# Side-chain recognition between a minibinder and a Bacillota arylesterase

The target is an arylesterase from Bacillota, possibly a single domain of the enzyme: MKIICFGDSLTFGYQVSREDKWHVIAATKTGIQLVNRGVSGDTTVGMLKRIQRQVFQAKPDGMILMGGYNDIFFNRSWEQAAENLAAMVDQSRAKGIQVFVAIPPPIHLPVTFKEGGEMVDFEKAAVMIADYCQWLRDYTTSSQLFTLDFSAAGDWRDNDLYLDGIHQSPAGHRLMADQVIDFLDKTGIAK

The starting design is a helical minibinder of 87 residues: SSAMENIQKAYDKAAKGQLTAEDLVELFNKVKDKQSPKVNAGLLKVLQEYGKQNEKARYYLKYLDGFDPKSKDAFDKLYFIAQLLAI

Predicted complex (target, then binder):
């Protein structure tokens, strides 16, 4: 069983040692092959450009699809990210790939960058992220998609789960790994 | 110097479209104790070369209008852009 983790820095595991990355911990515990295809800084536009080469040509059994935060930071909106994410779901399912839509952990403003307001307004981004994540929940429910909601368990107000209020620490990665392990067990995919 | 050697290696990777956002942050981390106007100017050139194939980088570089590599905050401004690119 091969699952591709497709996304941005939250998938790549920015500045976390390989053994502490959530996909490595989850693969070790479940025996499922989880292949990391995270690219730090990537938007859903960038993900669409590489999905054929990095996902479809690999012919995985499944994909954990997580993205859209960089679209919000860069474009200051979430609606195009939502359209692009839905397009990636449709394209992947047409290839016979089981899609698991992931809802990323929230950003944690008290420890985010304080001087970035000219380039990125993190307070406004947090509002748009909440709206985008709610759209993801509604979209996956109405489409009967498997949803891996990283925000649903754990206390993401805990500073220790973050490096910088956006990227997860080793502790944050362990929490994400536990949610992946539980998700894979409950869906019966570990078989 | 080894700082300028690391900067040149990163520039060459950026020119080939092979430099990643993680590579950028790593470069800044490697040279942060060697800050100088020359190092800062070199880091700007790496970011500009990276921006030839990265729209986010071109967008954030617009906020550096009137950039002075001798400024006390020159390194930190460039480093912040690298961090934003790696989100």
């Amino acid at each position: 069983m091969k699952i591709i983790c497709f996304g941005d820095s939250l998938t790549f595991g920015y500045q976390v040692s390989r053994e502490d990355k959530w996909h490595v911990i989850a693969a070790t515990k479940t025996g499922i092959q989880l292949v990391n295809r995270g690219v730090s800084g990537d938007t859903t536009v960038g993900m669409l450009k590489r999905i054929q080469r990095q996902v479809f040509q690999a012919k995985p059994d499944g994909m954990i699809l997580m993205g859209g935060y960089n679209d919000i930071f860069f474009n200051r909106s979430w609606e195009q990210a939502a359209e692009n994410l839905a397009a990636m779901v449709d394209q992947s399912r047409a290839k016979g790939i089981q899609v698991f839509v992931a809802i990323p952990p929230p950003i944690h403003l008290p420890v985010t960058f304080k001087e970035g307001g000219e380039m990125v307004d993190f307070e406004k981004a947090a509002v748009m992220i909440a709206d985008y994540c709610q759209w993801l929940r509604d979209y996956t429910t109405s489409s009967q998609l498997f949803t891996l909601d990283f925000s649903a368990a754990g206390d993401w107000r805990d500073n220790d789960l973050y490096l910088d209020g956006i990227h997860q620490s080793p502790a944050g990665h362990r929490l994400m790994a536990d949610q992946v392990i539980d998700f894979l067990d409950k869906t019966g995919i570990a078989k | 110097s080894s700082a300028m050697e690391n900067i040149q290696k990163a520039y060459d990777k950026a020119a080939k479209g092979q430099l990643t956002a993680e590579d950028l942050v790593e470069l800044f981390n490697k040279v942060k104790d060697k800050q100088s106007p020359k190092v800062n100017a070199g880091l700007l050139k790496v970011l500009q070369e990276y921006g030839k194939q990265n729209e986010k980088a071109r967008y954030y570089l617009k906020y550096l209008d009137g950039f002075d590599p001798k400024s006390k905050d020159a390194f930190d401004k460039l480093y912040f852009i690298a961090q934003l690119l790696a989100i």

The site combines aromatic surfaces with polar anchor points. Target Phe12, Tyr14 and Ser40 face the binder's second helix. Target Phe74 and a largely nonpolar stretch from Phe113 to Phe122 meet its fourth and fifth helices. The binder's C-terminal residue lies among target Phe73, Phe122, Ile166 and His167, with its backbone hydrogen-bonded to Ser9, Gly41 and Asn70.

Every structure and every effect on binding described here is computed rather than measured. Each variant is compared with the template, the best design up to that point.

## I87Y

Tyrosine replaces binder Ile87, the terminal residue nestled against target Phe73, Phe122, Ile166 and His167. The change is predicted to weaken binding greatly. The variant cannot be placed reliably on the target, so its contacts are unknown. The pocket is probably too tight for a long, rigid ring with a polar tip.

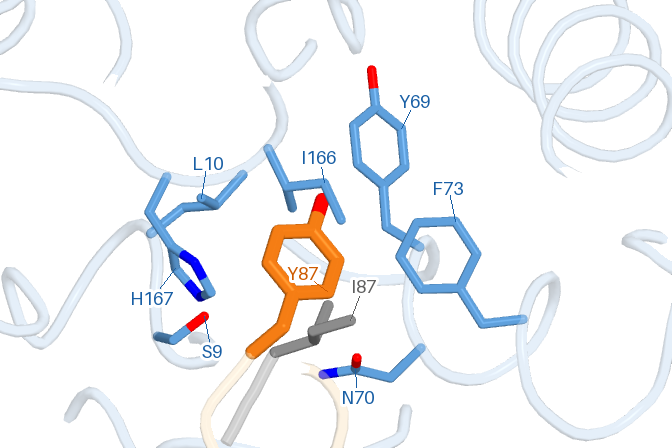
I87Y, with the old side chain in gray, the new one in orange and target residues, including Phe73, Ile166 and His167, in blue. These views use one predicted model apiece and draw its polar contacts as dashes; only those that persist from model to model count as bonds in the text.

## A86E

Binder Ala86, at the end of the fifth helix, touches target Tyr14 and hydrogen-bonds through its backbone to His167. Glutamate here is expected to hurt severely. No dependable binding geometry emerges, which suggests that a space suited to a methyl group cannot take a long, charged side chain.

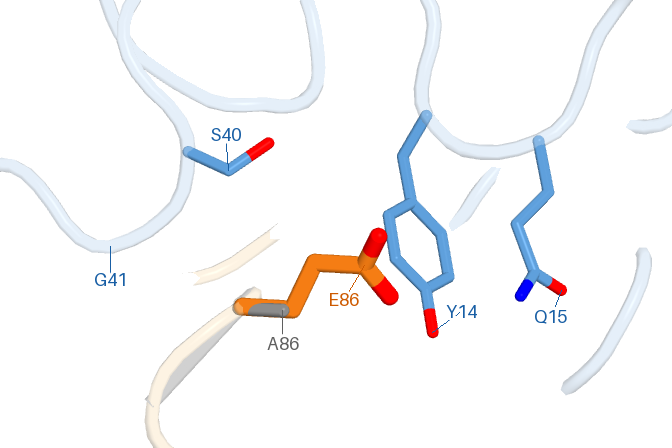
A86E laid onto the template's pose, beside target Tyr14, Gln15, Ser40 and Gly41.

## E22D

In the second helix, binder Glu22 rests against target Phe12 and Ser40 and hydrogen-bonds to the serine. Shortening it to aspartate is predicted to strengthen binding, and the variant becomes the template. Asp22 keeps the hydrogen bond and the Phe12 contact. With one methylene fewer, it may give up less freedom of movement to hold its carboxylate in place.

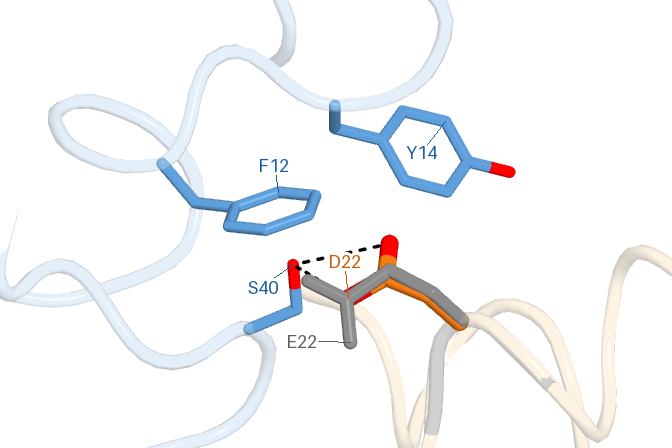
E22D with target Phe12, Tyr14 and Ser40.

## Y60S

Binder Tyr60, in the fourth helix, lies against target Met119 and Val120. Serine in its place is expected to hurt. Ser60 only grazes Met119 and no longer reaches Val120, so the likely cost is the nonpolar surface that the ring covered.

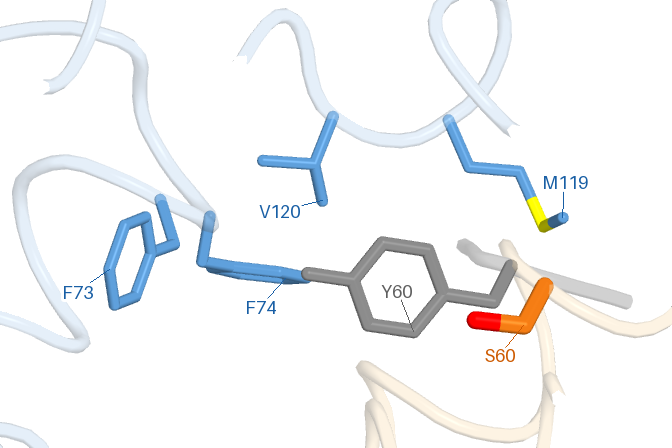
Y60S with target Phe73, Phe74, Met119 and Val120.

## I87Y with Asp22

Tyrosine now replaces binder Ile87 in the template carrying Asp22, where the isoleucine contacts target Phe73, Ile166 and His167. Predicted binding again falls sharply, and the complex has no well-defined arrangement. The change at position 22 appears to do nothing to help the pocket accept a ring.

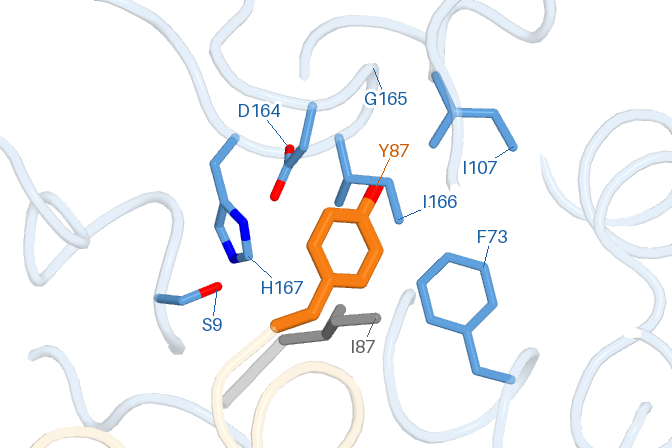
I87Y laid onto the template's pose, near target Ser9, Phe73, Ile166 and His167.

## A86N

Asparagine, polar but uncharged, replaces binder Ala86 beside target Tyr14 and His167. This is predicted to weaken binding greatly, leaving the binder's position uncertain. Because a neutral amide fares much as glutamate does, size or polarity is a likelier cause than charge alone.

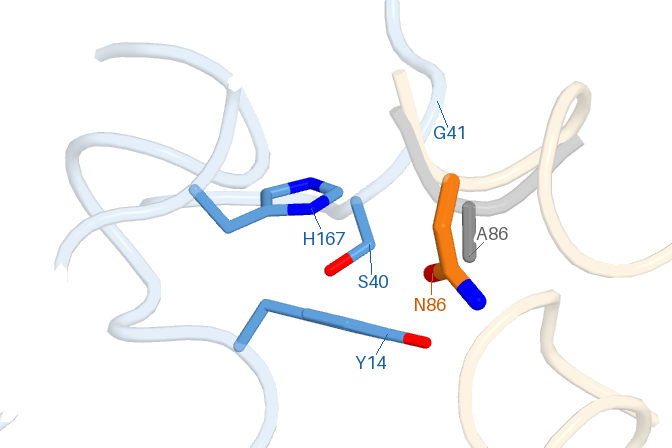
A86N laid onto the template's pose, with target Tyr14, Ser40, Gly41 and His167.

## I87L

Binder Ile87, in contact with target Phe73, Ile166 and His167, becomes its isomer leucine. The change is expected to help greatly and joins E22D in the template.

Leu87 preserves the backbone hydrogen bonds to target Ser9, Gly41 and Asn70. It still meets Phe73 and Ile166, but touches Phe122 in place of His167. Moving the branch one carbon outward probably fits the same nonpolar volume more comfortably into the pocket. Elsewhere, binder Asn29 gains a hydrogen bond to target Gln15 and binder Tyr59 loses one to target Arg76, so the effect may not be purely local.

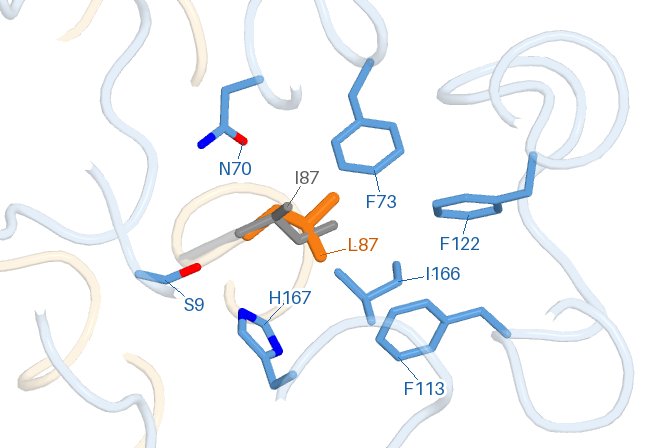
I87L among target Ser9, Asn70, Phe73, Phe122, Ile166 and His167.

## Y59V

Binder Tyr59, in the fourth helix, leans on target Phe74. Valine here is predicted to strengthen binding and is carried forward with E22D/I87L. Val59 keeps the contact, and the neighboring binder Tyr60 now reaches Phe74 as well. The smaller residue plausibly lets both side chains settle around the target ring.

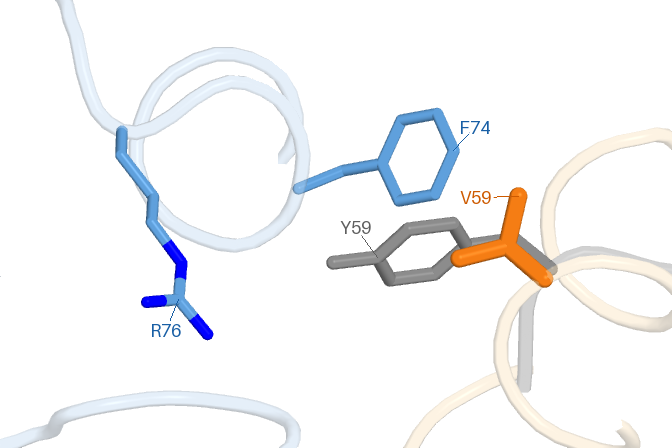
Y59V with target Phe74 and Arg76.

## L87I

Binder Leu87, enclosed by target Phe73, Phe122 and Ile166, reverts to isoleucine in the presence of Val59. The reversal is expected to hurt, so leucine stays. Ile87 touches the same residues and His167 too, but its backbone loses the hydrogen bond to target Ser9. Earlier isoleucine designs have that bond, so side-chain shape is the more consistent explanation for the preference.

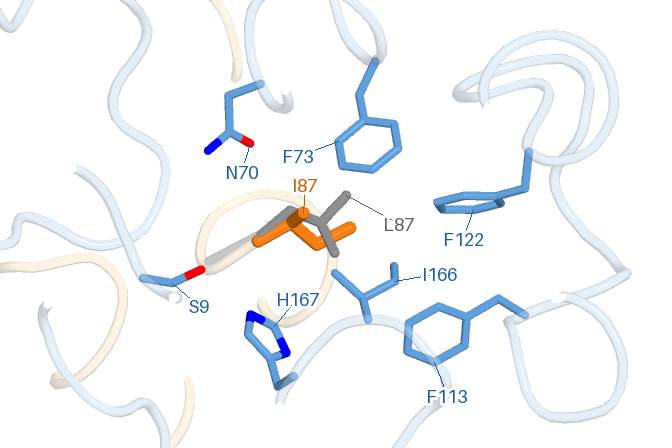
L87I among target Ser9, Asn70, Phe73, Phe122, Ile166 and His167.

## F80M

In the fifth helix, binder Phe80 sits against target Phe113 and Gly116. Methionine leaves predicted binding essentially unchanged, and the template keeps phenylalanine. Met80 contacts target Phe113 and Glu115, while binder Leu84 picks up Phe113 and binder Tyr60 loses Val120. This target loop seems to accept either a ring or a flexible nonpolar chain.

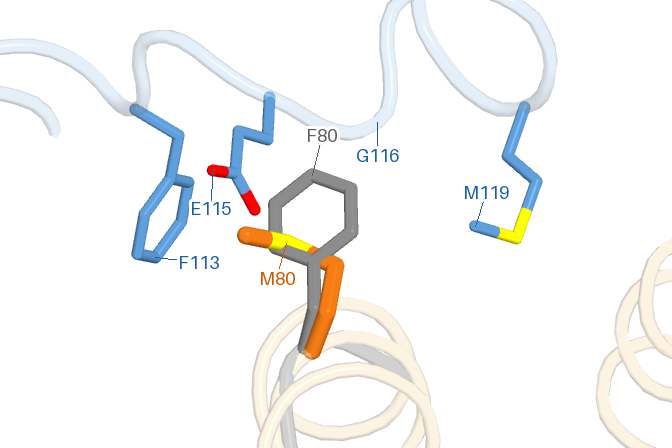
F80M with target Phe113, Glu115, Gly116 and Met119.

## V25A

Binder Val25, in the second helix, touches target Tyr14. Trimming it to alanine is predicted to weaken binding. Ala25 still meets Tyr14 but probably covers less of the ring. Farther away, binder Tyr60 loses contact with target Val120, although the same loss has no evident cost in F80M.

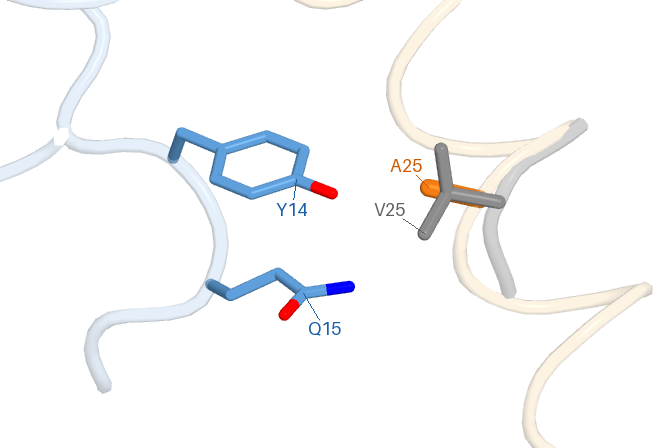
V25A with target Tyr14 and Gln15.

## A86N with Val59 and Leu87

In the current template, binder Ala86 still contacts target Tyr14 and hydrogen-bonds through its backbone to His167. Asparagine is once more expected to hurt severely, and no trustworthy model of the complex results. The apparent need for a small side chain holds with either isoleucine or leucine next door.

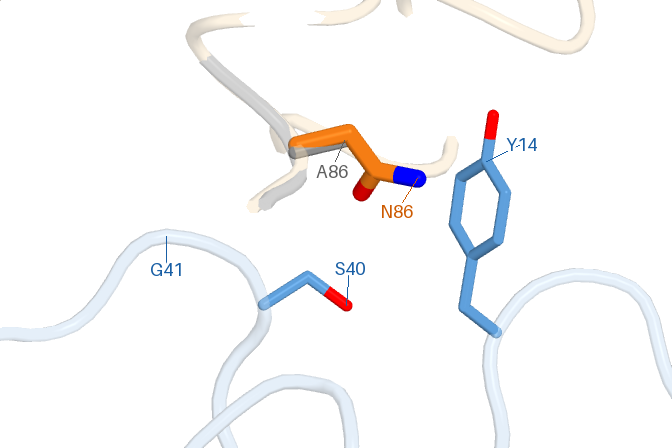
A86N laid onto the template's pose, beside target Tyr14, Ser40 and Gly41.

## D22G

Glycine removes the side chain of binder Asp22, which touches target Phe12 and hydrogen-bonds to Ser40. The predicted result is much weaker binding. Gly22 loses these interactions and merely brushes target Tyr14. New contacts elsewhere, from binder Phe80 to target Lys114 and from binder Leu87 to target Phe113, do not compensate. The missing polar anchor is a likely cause, and glycine may also loosen the helix.

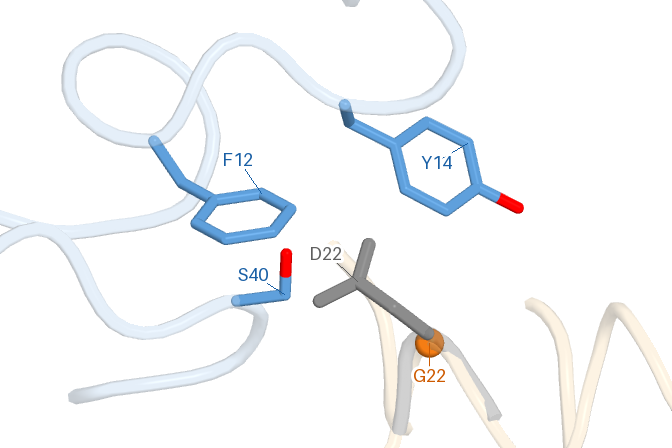
D22G with target Phe12, Tyr14 and Ser40.

## L87K

Lysine replaces binder Leu87 among target Phe73, Phe122 and Ile166. This is predicted to weaken binding greatly, and the variant finds no convincing seat on the target. Burying a charged amine among these nonpolar side chains would strip it of water with little in return, which probably explains the result.

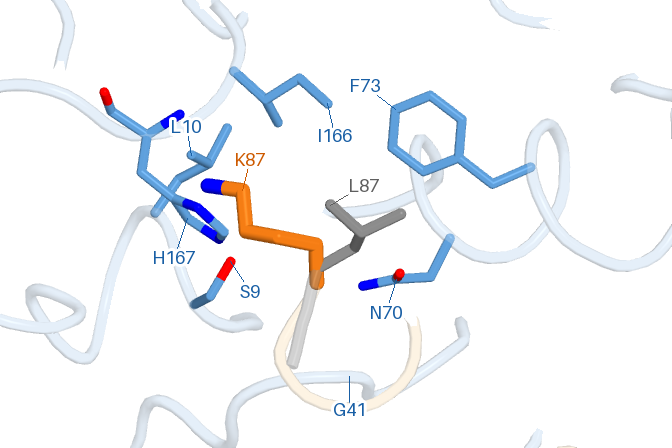
L87K laid onto the template's pose, near target Ser9, Asn70, Phe73, Ile166 and His167.

## Y60D

Binder Tyr60 now spans target Phe74, Met119 and Val120. Aspartate in its place is expected to hurt severely. The new contacts cannot be assigned with confidence, but the change would both remove the ring and bring a charge to a nonpolar patch.

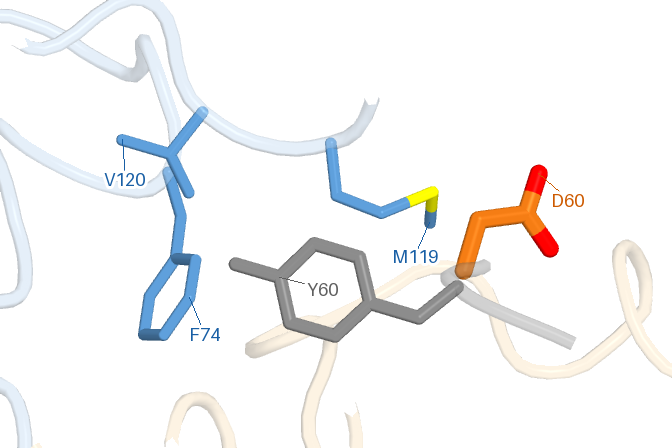
Y60D with target Phe74, Met119 and Val120.

## K56I

Binder Lys56, in the fourth helix, lies along target Phe74 and hydrogen-bonds to the backbone of Gly41. Isoleucine is predicted to weaken binding by a wide margin. The binder shifts on the target, and Ile56 touches Tyr14 instead. Binder Glu55 and Val59 come away from Phe74, and binder Leu87 loses its backbone bond to Gly41. Lysine's long stem and polar tip seem to help set the alignment of the whole interface.

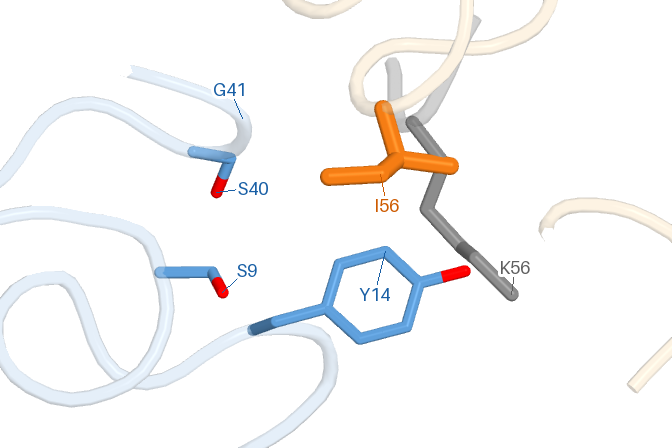
K56I, with the old binder laid onto the new pose, near target Ser9, Tyr14, Ser40 and Gly41.

## V59W

Tryptophan replaces binder Val59 against target Phe74. The change is expected to hurt. Trp59 keeps that contact, but binder Tyr60 no longer reaches Phe74, just as with tyrosine at position 59. Both large rings apparently obstruct their neighbor in a way that valine does not.

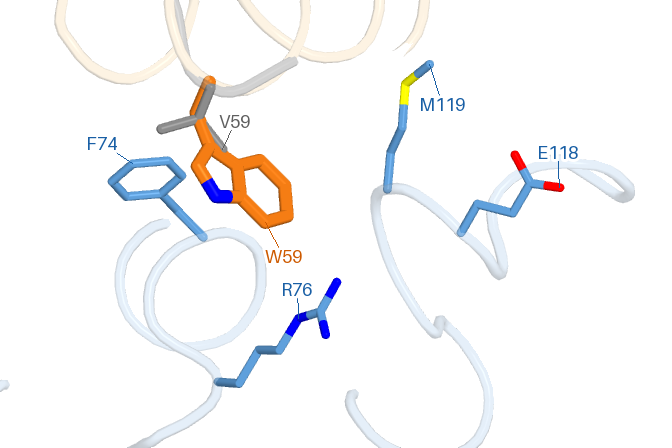
V59W with target Phe74, Arg76, Glu118 and Met119.

## Y60I

Isoleucine replaces binder Tyr60, which bridges target Phe74, Met119 and Val120. Binding is predicted to weaken greatly. Ile60 retains only Phe74, while binder Glu55 loses that ring and binder Val25 gains a contact with target Gln15. Taken with serine and aspartate, this suggests that the position needs tyrosine's reach and breadth, and that nonpolar character alone is insufficient.

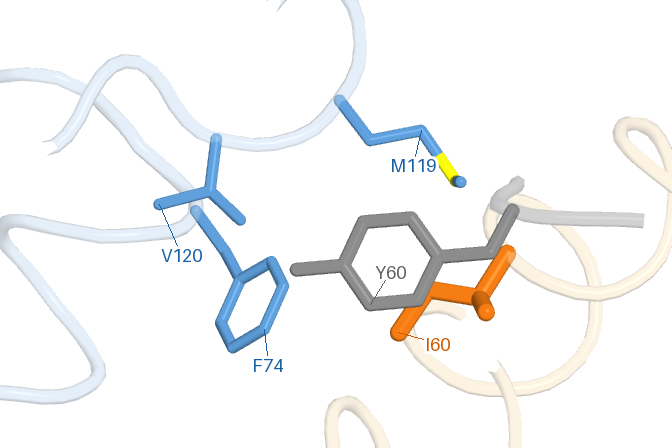
Y60I with target Phe74, Met119 and Val120.

## The final design: E22D/Y59V/I87L

The best design of the series carries E22D/Y59V/I87L and is predicted to bind much more strongly than the start, with a confidently modelled interface.

Its sequence is: SSAMENIQKAYDKAAKGQLTADDLVELFNKVKDKQSPKVNAGLLKVLQEYGKQNEKARVYLKYLDGFDPKSKDAFDKLYFIAQLLAL

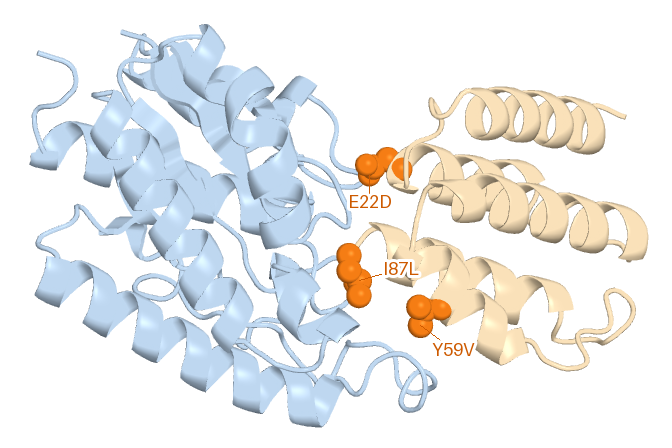
The whole final complex, with the target in pale blue, the binder in pale orange and the side chains changed by E22D/Y59V/I87L as orange spheres.

## What this target wants from a binder

The predictions favor a closely fitted C-terminus. Leucine at binder position 87 suits the pocket of target Phe73, Phe122 and Ile166, while its backbone bonds to Ser9, Gly41 and Asn70. Isoleucine serves less well, and tyrosine and lysine are strongly disfavored. Binder position 86 is best kept as alanine, avoiding larger polar residues.

Along the binder's fourth helix, the predictions favor Lys56 reaching to target Gly41 and the broad ring of Tyr60 spanning target Phe74, Met119 and Val120. Every shorter replacement tried at these positions is expected to hurt. Between them, position 59 does better with compact valine than with a large aromatic.

On the binder's second helix, the preferred residues are a short hydrogen-bond acceptor, Asp22, facing target Ser40, and a branched nonpolar one, Val25, against target Tyr14. Paring them down to glycine and alanine, respectively, is predicted to weaken binding. Binder position 80 appears more tolerant, taking phenylalanine or methionine about equally well.